# Reading a nanobody interface, one variant at a time

The starting design is a 122-residue nanobody modelled against a DUF3630 domain-containing protein from Photobacterium. All three of its binding loops, CDR1 to CDR3, meet a surface made mostly of strands.

Target sequence: MLVEQRNFTLCGNQQGNACVRVIPTGKLEVIIADDESLCEAEFSQLWFNKAGMKTLLVCREQEQVCWQLDLTNKDAKELECLIESAQEEFEILMRAL

Starting design: EVQLVESGGGVVQPGRSLRLSCAASGFSIRNFDMHWVRQAPGKGLEWIGNIFFDGSTDYNPSLKSLVTISRDDSTNTLYLQMNSLRAEDTAIYYCAREEGTKVGSEEPNIYWGKGTLVTVSS

Predicted complex (target, then binder):
Amino acid sequence: MLVEQRNFTLCGNQQGNACVRVIPTGKLEVIIADDESLCEAEFSQLWFNKAGMKTLLVCREQEQVCWQLDLTNKDAKELECLIESAQEEFEILMRAL
Amino acid sequence: EVQLVESGGGVVQPGRSLRLSCAASGFSIRNFDMHWVRQAPGKGLEWIGNIFFDGSTDYNPSLKSLVTISRDDSTNTLYLQMNSLRAEDTAIYYCAREEGTKVGSEEPNIYWGKGTLVTVSS
């Protein structure tokens, strides 16, 4: 299983670029290029909130927002597809064991 | 327990302004997208607008010039300011908490308030 990586240009109130890594075992890693801060979440903590011309990727823990990314609707859809593919690949692997 | 209680409804004359409140309990309003929605007698639901947890707002284009959504995180309260009210603004007004679409899910999860009636009548 491969780690997929994308660089997204953040929009809205956030500026800069984020390096997003989709870990096939169910984890997302995000590095904001300008300050190199690392954000991470299990897939079960992630939500997509549509906001007109953008989509917010939101990480929550116990109903509190830990971090968010402001993505274009196109980039959010690409990320959603990458996560879905990772979940499918992991499910196939676990059934083969 | 999550609760949303709207208030500030009542009878108001055409052309006047009205501010509705939505008191939230059981969660922090700043962590969710909050919406205002209304339902006129015999009609379906009409989305008015929302405030995202980052503070930005989005509005129904047909109402954008007439309404303003705001919140006060310290009192955990959502507001709807309505201006230049008309008879067609008569409706039950609801606030709602949207959690968004969870990864692996197809539909957003929404919690609704009880509603407050606004009647615009001379």

Residues are numbered sequentially along each chain, not by an antibody scheme. CDR1 lies against the target's Arg60 and Glu63 to Val65, while CDR2 covers a hydrophobic patch around the target's Leu56 and Val58. CDR3 runs beside a target strand, pairing with the backbone of Leu46 and Phe48.

All structures and outcomes here are computed by structure prediction, and none is measured in an experiment. Each candidate is built on the best design so far and compared with it, and its replacements carry forward only if it ranks higher.

## 1. Val103Asn

In CDR3, Val103 shares a backbone hydrogen bond with the target's Leu46 and rests against both Leu46 and Phe48. Can asparagine, similar in size but polar, take its place?

Predicted affinity is lower. No reliable pose emerges, so there are no new contacts to inspect, but an amide is probably a poor partner for these hydrophobic side chains.

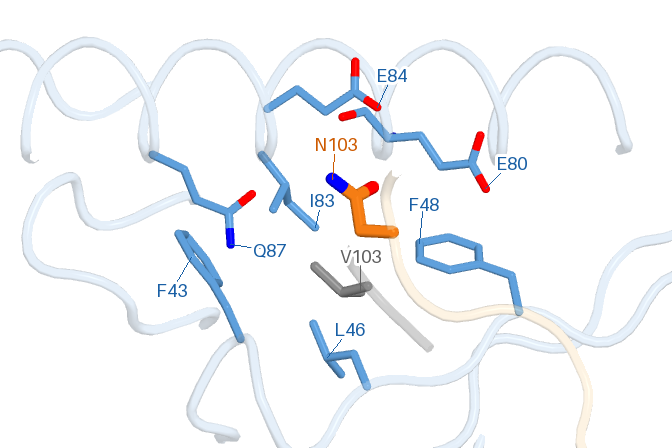
Val103Asn, with the old side chain in gray, the new one in orange, and target residues including Leu46, Phe48 and Ile83 in blue. The close-ups each come from a single predicted structure, whose polar contacts are dashed; the text goes by what most predictions agree on, which may be fewer bonds.

## 2. Phe53Leu and Gly100Glu

Phe53 in CDR2 covers the target's Leu56, Val58, Val65 and Gln68, while Gly100 in CDR3 grazes the target's Trp47, Phe48 and Asn49. What happens when the first shrinks and the second gains an acidic side chain?

The pair lowers predicted affinity and leaves the binder's placement uncertain. Lost hydrophobic surface or crowding against the strand could each be responsible.

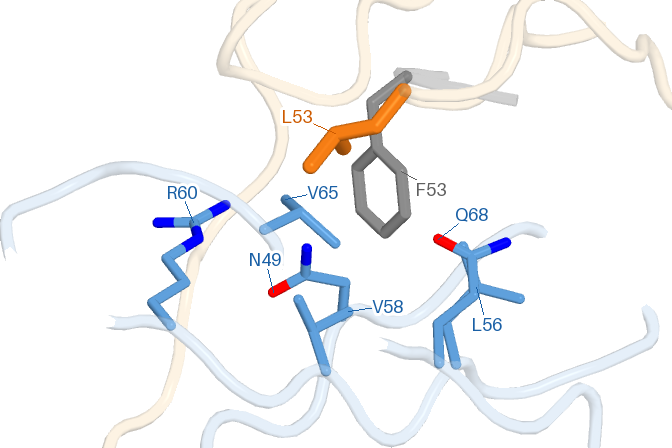
Phe53Leu beside the target's Leu56, Val58, Val65 and Gln68.

## 3. Ser56Lys and Gly100Phe

Ser56 in CDR2 only brushes the target's Lys54, and Gly100 sits lightly against the target's Trp47 to Asn49. Do larger side chains make more of these contacts?

Predicted affinity is lower, with no dependable pose. The new lysine may repel the target's Lys54, or the ring may lack room, but the effects cannot be separated.

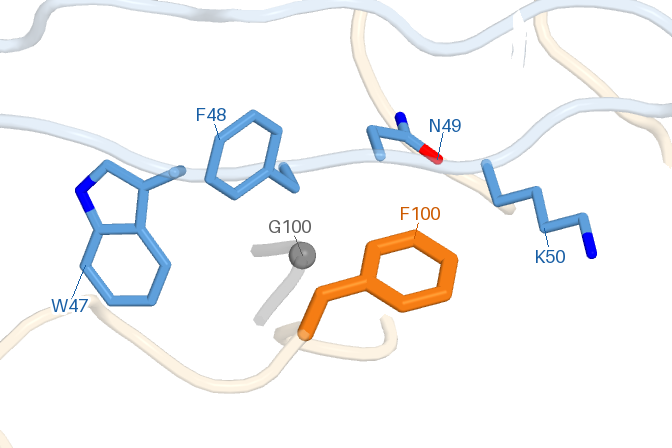
Gly100Phe with the target's Trp47, Phe48, Asn49 and Lys50.

## 4. Glu98Asp

Glu98 in CDR3 makes glancing contact with the target's Arg60. Does it matter if the side chain loses a methylene group but keeps its charge?

It does: predicted affinity is higher, and Glu98Asp joins the best design so far. Asp98 lightly touches the target's Asn49 as well as Arg60. A shorter side chain may fit more easily, though such faint contacts do not explain the gain.

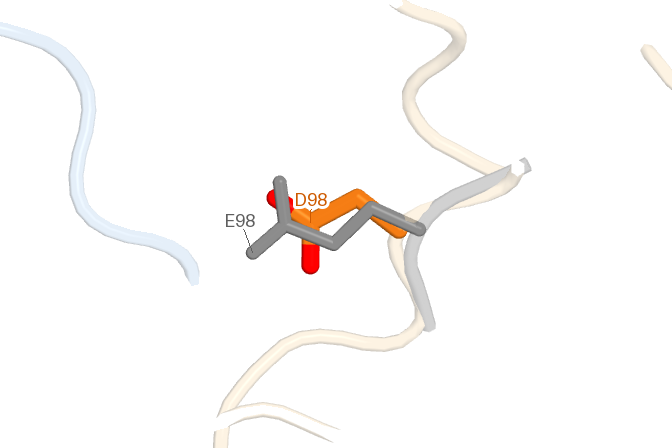
Glu98Asp, with no target residue near enough to be drawn.

## 5. Phe53Gly

The ring of Phe53 lies across the target's Leu56, Val58, Val65 and Gln68. How does the binder fare with no side chain here?

This candidate has lower predicted affinity. Gly53 holds no steady contact and the pose shifts, with the binder's Asn31, Phe32 and Phe52 losing their packing against the target's Gln64, Glu63 and Leu56, respectively. The ring seems to help seat both CDR1 and CDR2.

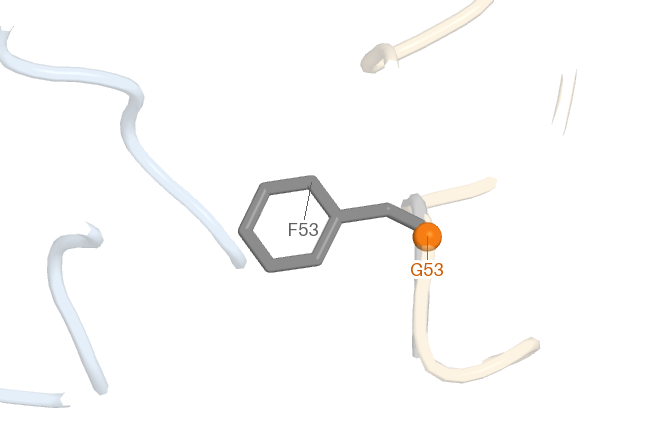
Phe53Gly, with the old binder laid onto the new pose and no target residue close enough to draw.

## 6. Arg97Tyr and Gly100Gln

Arg97 in CDR3 forms a salt bridge with the target's Glu63, and Gly100 skims the target's Trp47 to Asn49. Would neutral, polar side chains suit both sites?

Predicted affinity is far lower, and the binder cannot be placed with confidence. Tyrosine cannot form the salt bridge and glutamine may crowd the strand, so either or both could account for the drop.

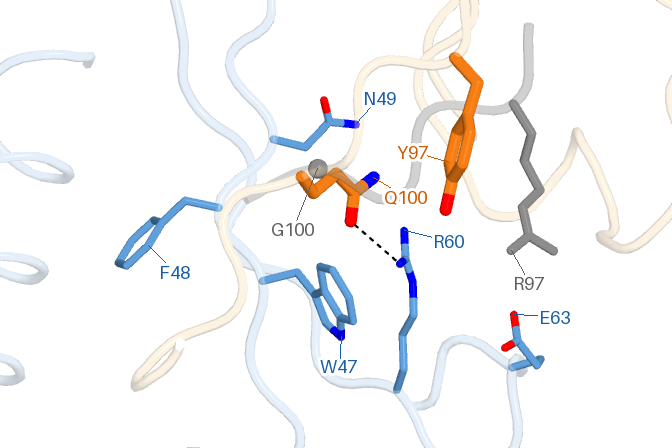
Arg97Tyr and Gly100Gln with the target's Trp47, Phe48, Asn49, Arg60 and Glu63.

## 7. Phe53Leu and Gly104Arg

Phe53 spans the patch around the target's Val58, while Gly104 in CDR3 just reaches Gln87 on a target helix. What comes of trimming one and extending the other?

Predicted affinity is about the same, so neither replacement is kept. Leu53 retains only the target's Val58. Arg104 lies against the target's Ile83 and Gln87, hydrogen-bonds to the latter, and forms salt bridges with its Glu84 and Glu91. These gains may offset the thinner packing in CDR2.

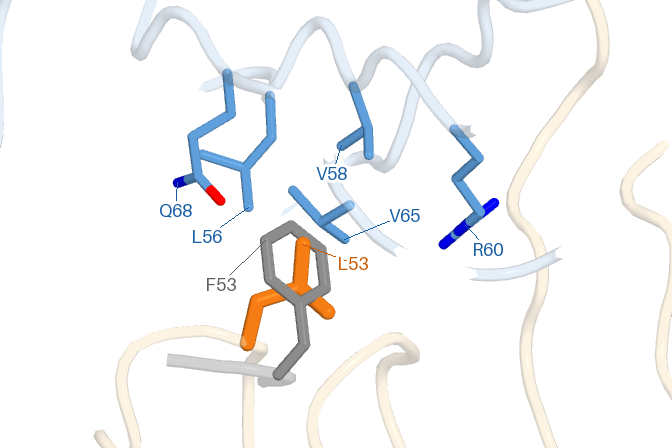
Phe53Leu among the target's Leu56, Val58, Arg60, Val65 and Gln68.

## 8. Glu99Ala

Glu99 in CDR3 leans on the target's Trp47, makes a backbone hydrogen bond to its Arg60 and sits near its acidic Glu63. What does cutting back to alanine do?

It gives higher predicted affinity, and Glu99Ala is carried forward. Ala99 keeps the packing and the hydrogen bond, and the binder's Asn109 now reaches Trp47 too, although CDR2 loses some contact. A compact side chain may let the loop settle, and relief of charge repulsion may contribute.

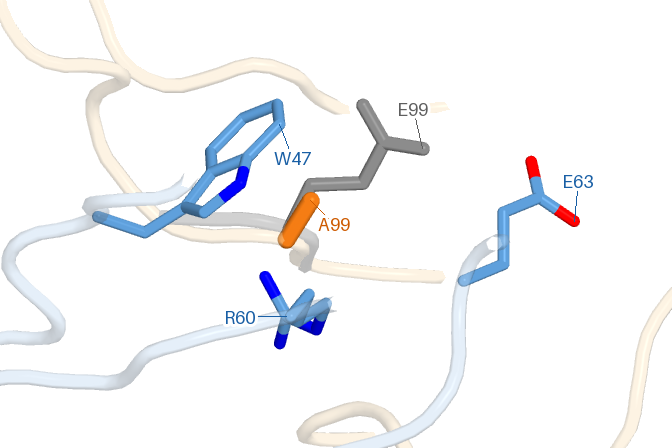
Glu99Ala with the target's Trp47, Arg60 and Glu63.

## 9. Ala99Ile

Ala99 touches the target's Trp47 and bonds through its backbone to the target's Arg60. Is a larger hydrophobic residue an advantage here?

Predicted affinity comes out lower. Ile99 adds packing against Arg60 and CDR2 gains contacts, but the binder's Phe32 comes off Arg60 and its Asn109 comes off Trp47. The branched side chain plausibly displaces useful neighbours.

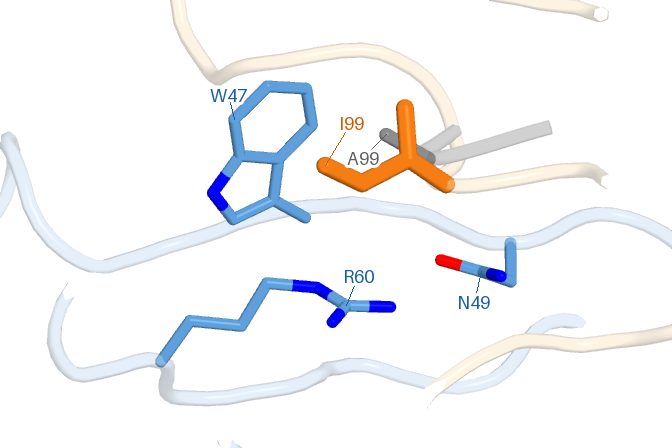
Ala99Ile beside the target's Trp47, Asn49 and Arg60.

## 10. Asn31Tyr

In CDR1, Asn31 rests on the target's Gln64 and Val65, hydrogen-bonds to the Val65 backbone, and uses its own backbone to bond to the target's Arg60. How does an aromatic ring compare?

With tyrosine, predicted affinity is lower. Tyr31 keeps the Arg60 bond and the Val65 packing, but gives up Gln64 and the hydrogen bond to Val65. The short amide probably has a reach and geometry that tyrosine cannot copy.

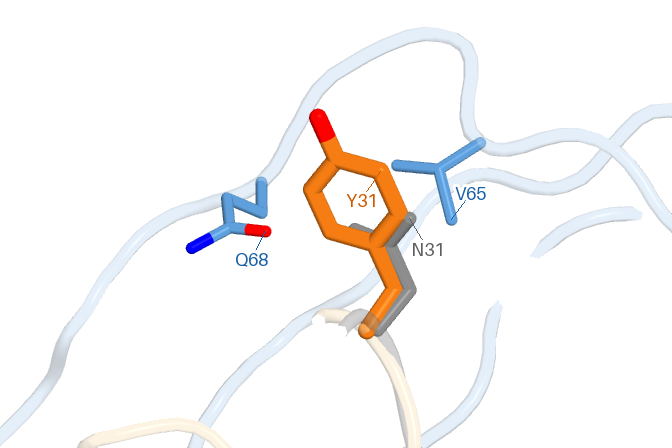
Asn31Tyr near the target's Val65 and Gln68, with the old binder laid onto the new pose.

## 11. Phe27Glu and Phe32Trp

Also in CDR1, Phe27 scarcely meets the target's Glu63, while Phe32 lies against its Arg60 and Glu63. What follows from an acid at the first site and a larger ring at the second?

Together they lower predicted affinity. Trp32 has the same partners as before, and Glu27 puts a negative charge near the target's Glu63. Repulsion is a reasonable suspect, though the bulkier ring could also contribute.

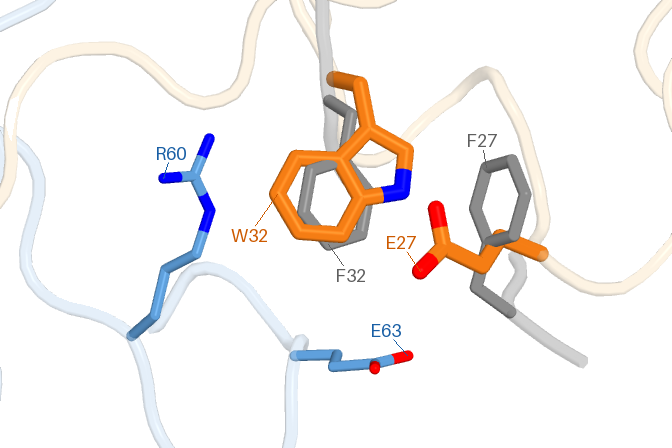
Phe27Glu and Phe32Trp with the target's Arg60 and Glu63.

## 12. Ala99Val and Val103Ile

Ala99 contacts the target's Trp47 and Arg60, and Val103 contacts its Leu46 and Phe48, each combining packing with a backbone hydrogen bond. Is there room for a little more bulk at both?

Predicted affinity is lower. Val99 gains packing against Arg60 and Ile103 reaches the target's Ile83, yet both lose their backbone hydrogen bonds. The binder's Asn31 also loses its bond to the target's Val65. The extra bulk may disturb backbone alignment, though neither replacement can be singled out.

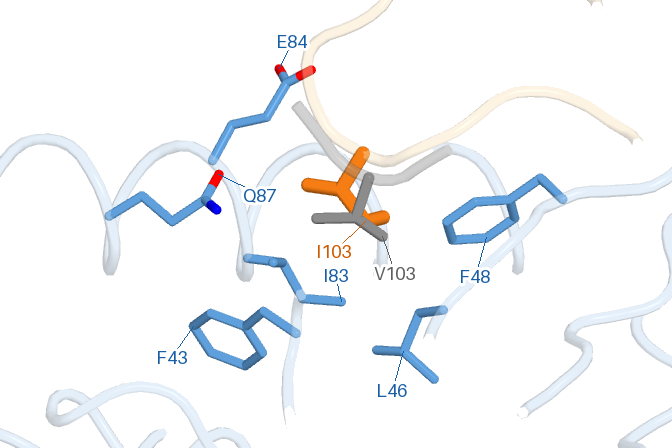
Val103Ile with the target's Phe43, Leu46, Phe48 and Ile83.

## 13. Val103Asp and Asn109Gly

Val103 sits on the target's Leu46 and Phe48, and Asn109, further along CDR3, meets the target's Trp47. What if the first becomes acidic and the second loses its side chain?

The result is far lower predicted affinity and no trustworthy pose. Burying a charge among hydrophobic residues is probably costly, in keeping with Val103Asn, and removing a partner of Trp47 may add to the cost.

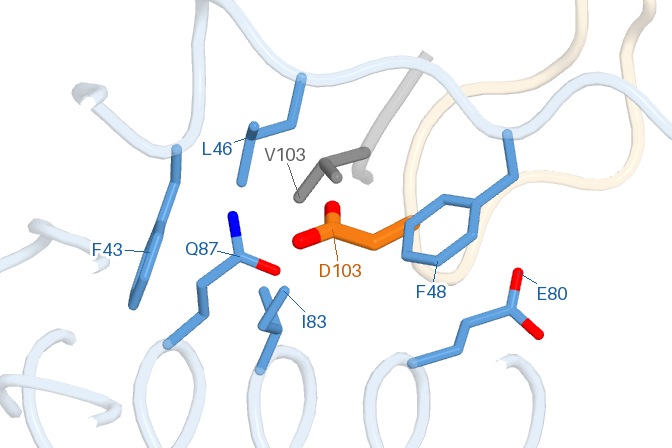
Val103Asp near the target's Phe43, Leu46, Phe48, Glu80 and Ile83.

## 14. Thr101Met

Thr101 in CDR3 pairs backbone to backbone with the target's Phe48. If the contact uses only the main chain, is methionine an equal substitute?

No, predicted affinity is lower. Met101 keeps the same hydrogen bond, so the contacts offer no explanation. One possibility is that threonine, which favors extended backbones, better supports the loop's shape.

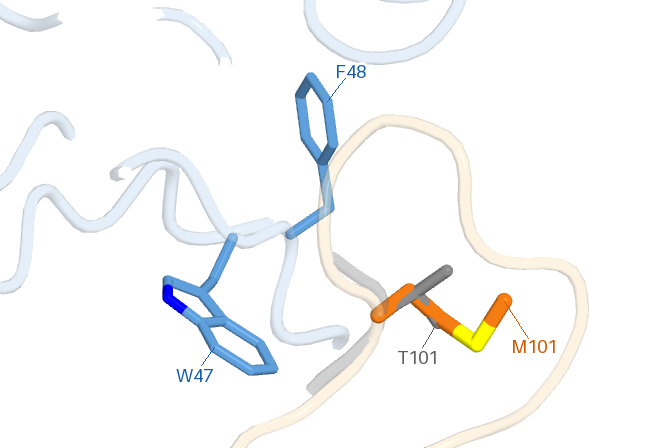
Thr101Met beside the target's Trp47 and Phe48.

## 15. Asp33Ile and Asp98Asn

Asp33 in CDR1 hydrogen-bonds to the target's Asn49, and Asp98 lightly touches that residue and the target's Arg60. What happens when both acids give way to neutral residues?

Predicted affinity is far higher, and both replacements enter the best design so far. Ile33 packs against Asn49, while Asn98 makes a backbone hydrogen bond to it. The binder's Phe52 gains the target's Lys54 and Leu56, although its Lys102 leaves the target's Ser44. Shedding charge may make this region easier to bury, but the credit belongs to the pair.

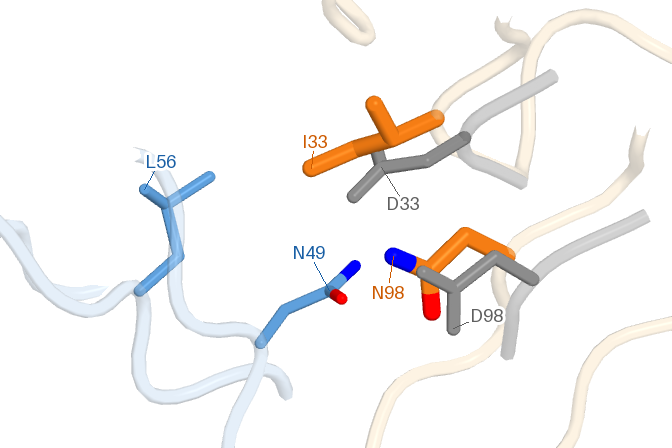
Asp33Ile and Asp98Asn with the target's Asn49 and Leu56.

## 16. Asn98His and Gly100Ala

Asn98 and Gly100 now both make backbone hydrogen bonds to the target's Asn49. Can they accept a ring and a methyl group, respectively?

This candidate's predicted affinity is far lower, and its pose is unresolved. The fit around Asn49 may be too close for added bulk, although which replacement matters more is unknown.

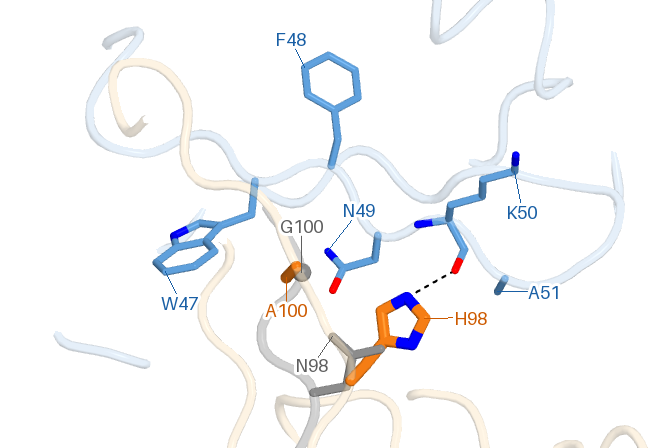
Asn98His and Gly100Ala alongside the target's Trp47 to Ala51.

## 17. Ala99Asp

Ala99 still rests on the target's Trp47, with its backbone bonded to the target's Arg60. How does a short acidic side chain fare here?

Predicted affinity is essentially unchanged, and alanine stays. Asp99 keeps Trp47 but loses the Arg60 bond. Elsewhere, the binder's Asn31 loses contacts and its Val103 gains the target's Phe43. Negative charge is tolerated in this setting, which suggests that length and branching matter more at position 99.

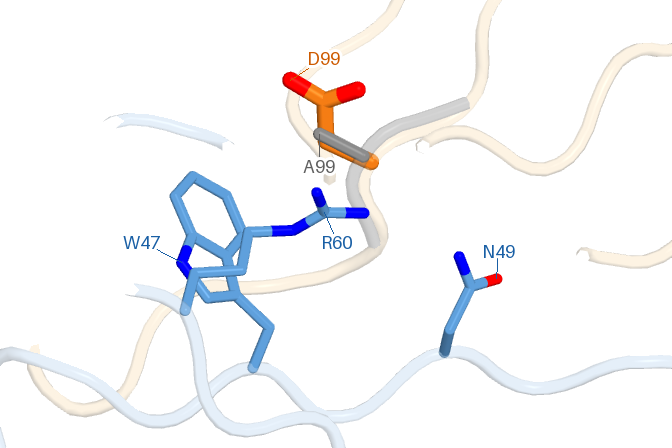
Ala99Asp with the target's Trp47, Asn49 and Arg60.

## 18. Gly100Tyr

The backbone of Gly100 hydrogen-bonds to the target's Asn49. With nothing else changed, can this position carry a tyrosine?

Predicted affinity is far lower, and no convincing pose is found. Here the loss traces to position 100 alone. The ring probably keeps the loop from approaching the target strand.

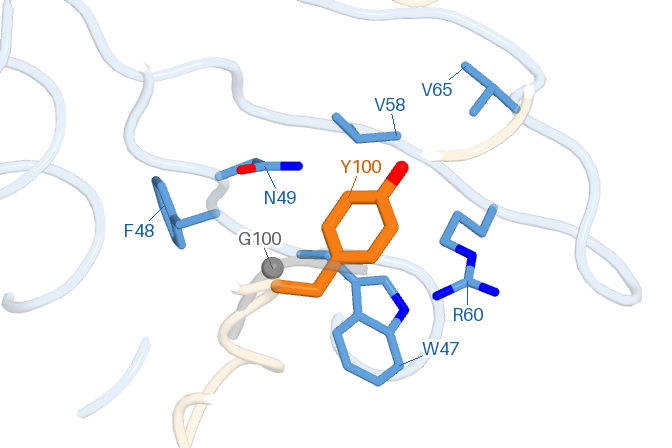
Gly100Tyr near the target's Trp47, Phe48, Asn49, Val58 and Arg60.

## 19. Gly100Ile

Gly100 lies along the target strand, bonded to its Asn49. Does isoleucine, smaller than tyrosine and aliphatic, behave differently?

It too gives far lower predicted affinity, without a reliable placement. The site seems to need glycine's small size, its backbone freedom, or both.

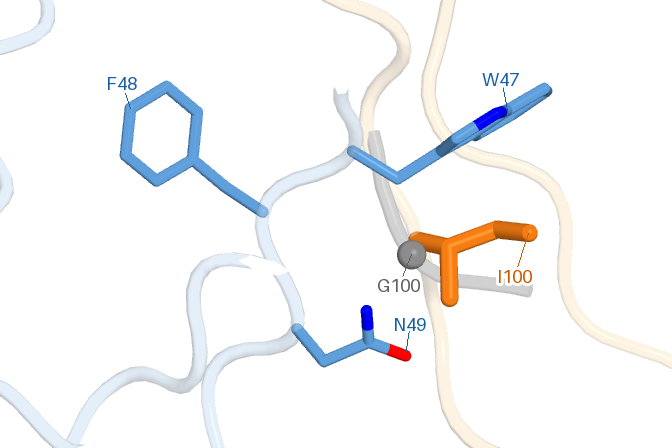
Gly100Ile beside the target's Trp47, Phe48 and Asn49.

## What this target wants from a binder

The best design overall is candidate 15, which differs from the start by Asp33Ile, Glu98Asn (by way of aspartate) and Glu99Ala. Its predicted affinity is far higher than that of the starting design, and its interface is modelled with confidence.

Final design: EVQLVESGGGVVQPGRSLRLSCAASGFSIRNFIMHWVRQAPGKGLEWIGNIFFDGSTDYNPSLKSLVTISRDDSTNTLYLQMNSLRAEDTAIYYCARNAGTKVGSEEPNIYWGKGTLVTVSS

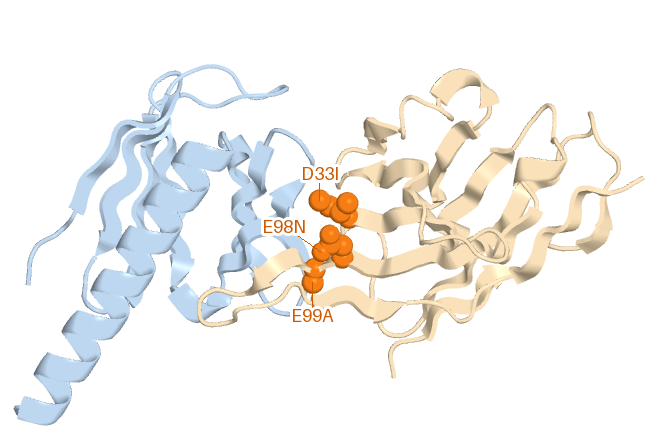
The whole final complex, with the target in pale blue, the binder in pale orange, and side chains that differ from the start as orange spheres.

The predictions favor a CDR3 whose backbone lies close along the target's Leu46 to Asn49. On the binder, that means a compact residue such as alanine at 99, glycine at 100, threonine rather than methionine at 101, and a small hydrophobic valine at 103. Around the target's Asn49, they prefer the binder's neutral Ile33 and Asn98, taken together, to a pair of acids.

In the other loops, they favor the binder's Asn31 for its hydrogen bond to the target's Val65, Phe32 against the target's Arg60 and Glu63, and a large hydrophobic Phe53 over the target's Leu56 and Val58.

They weigh against any tested side chain at binder position 100, polar or acidic residues at 103, branched bulk at 99, a missing side chain at 53, and possibly an acid at 27. Extra packing does not raise predicted affinity in these candidates when it comes at the expense of backbone hydrogen bonds.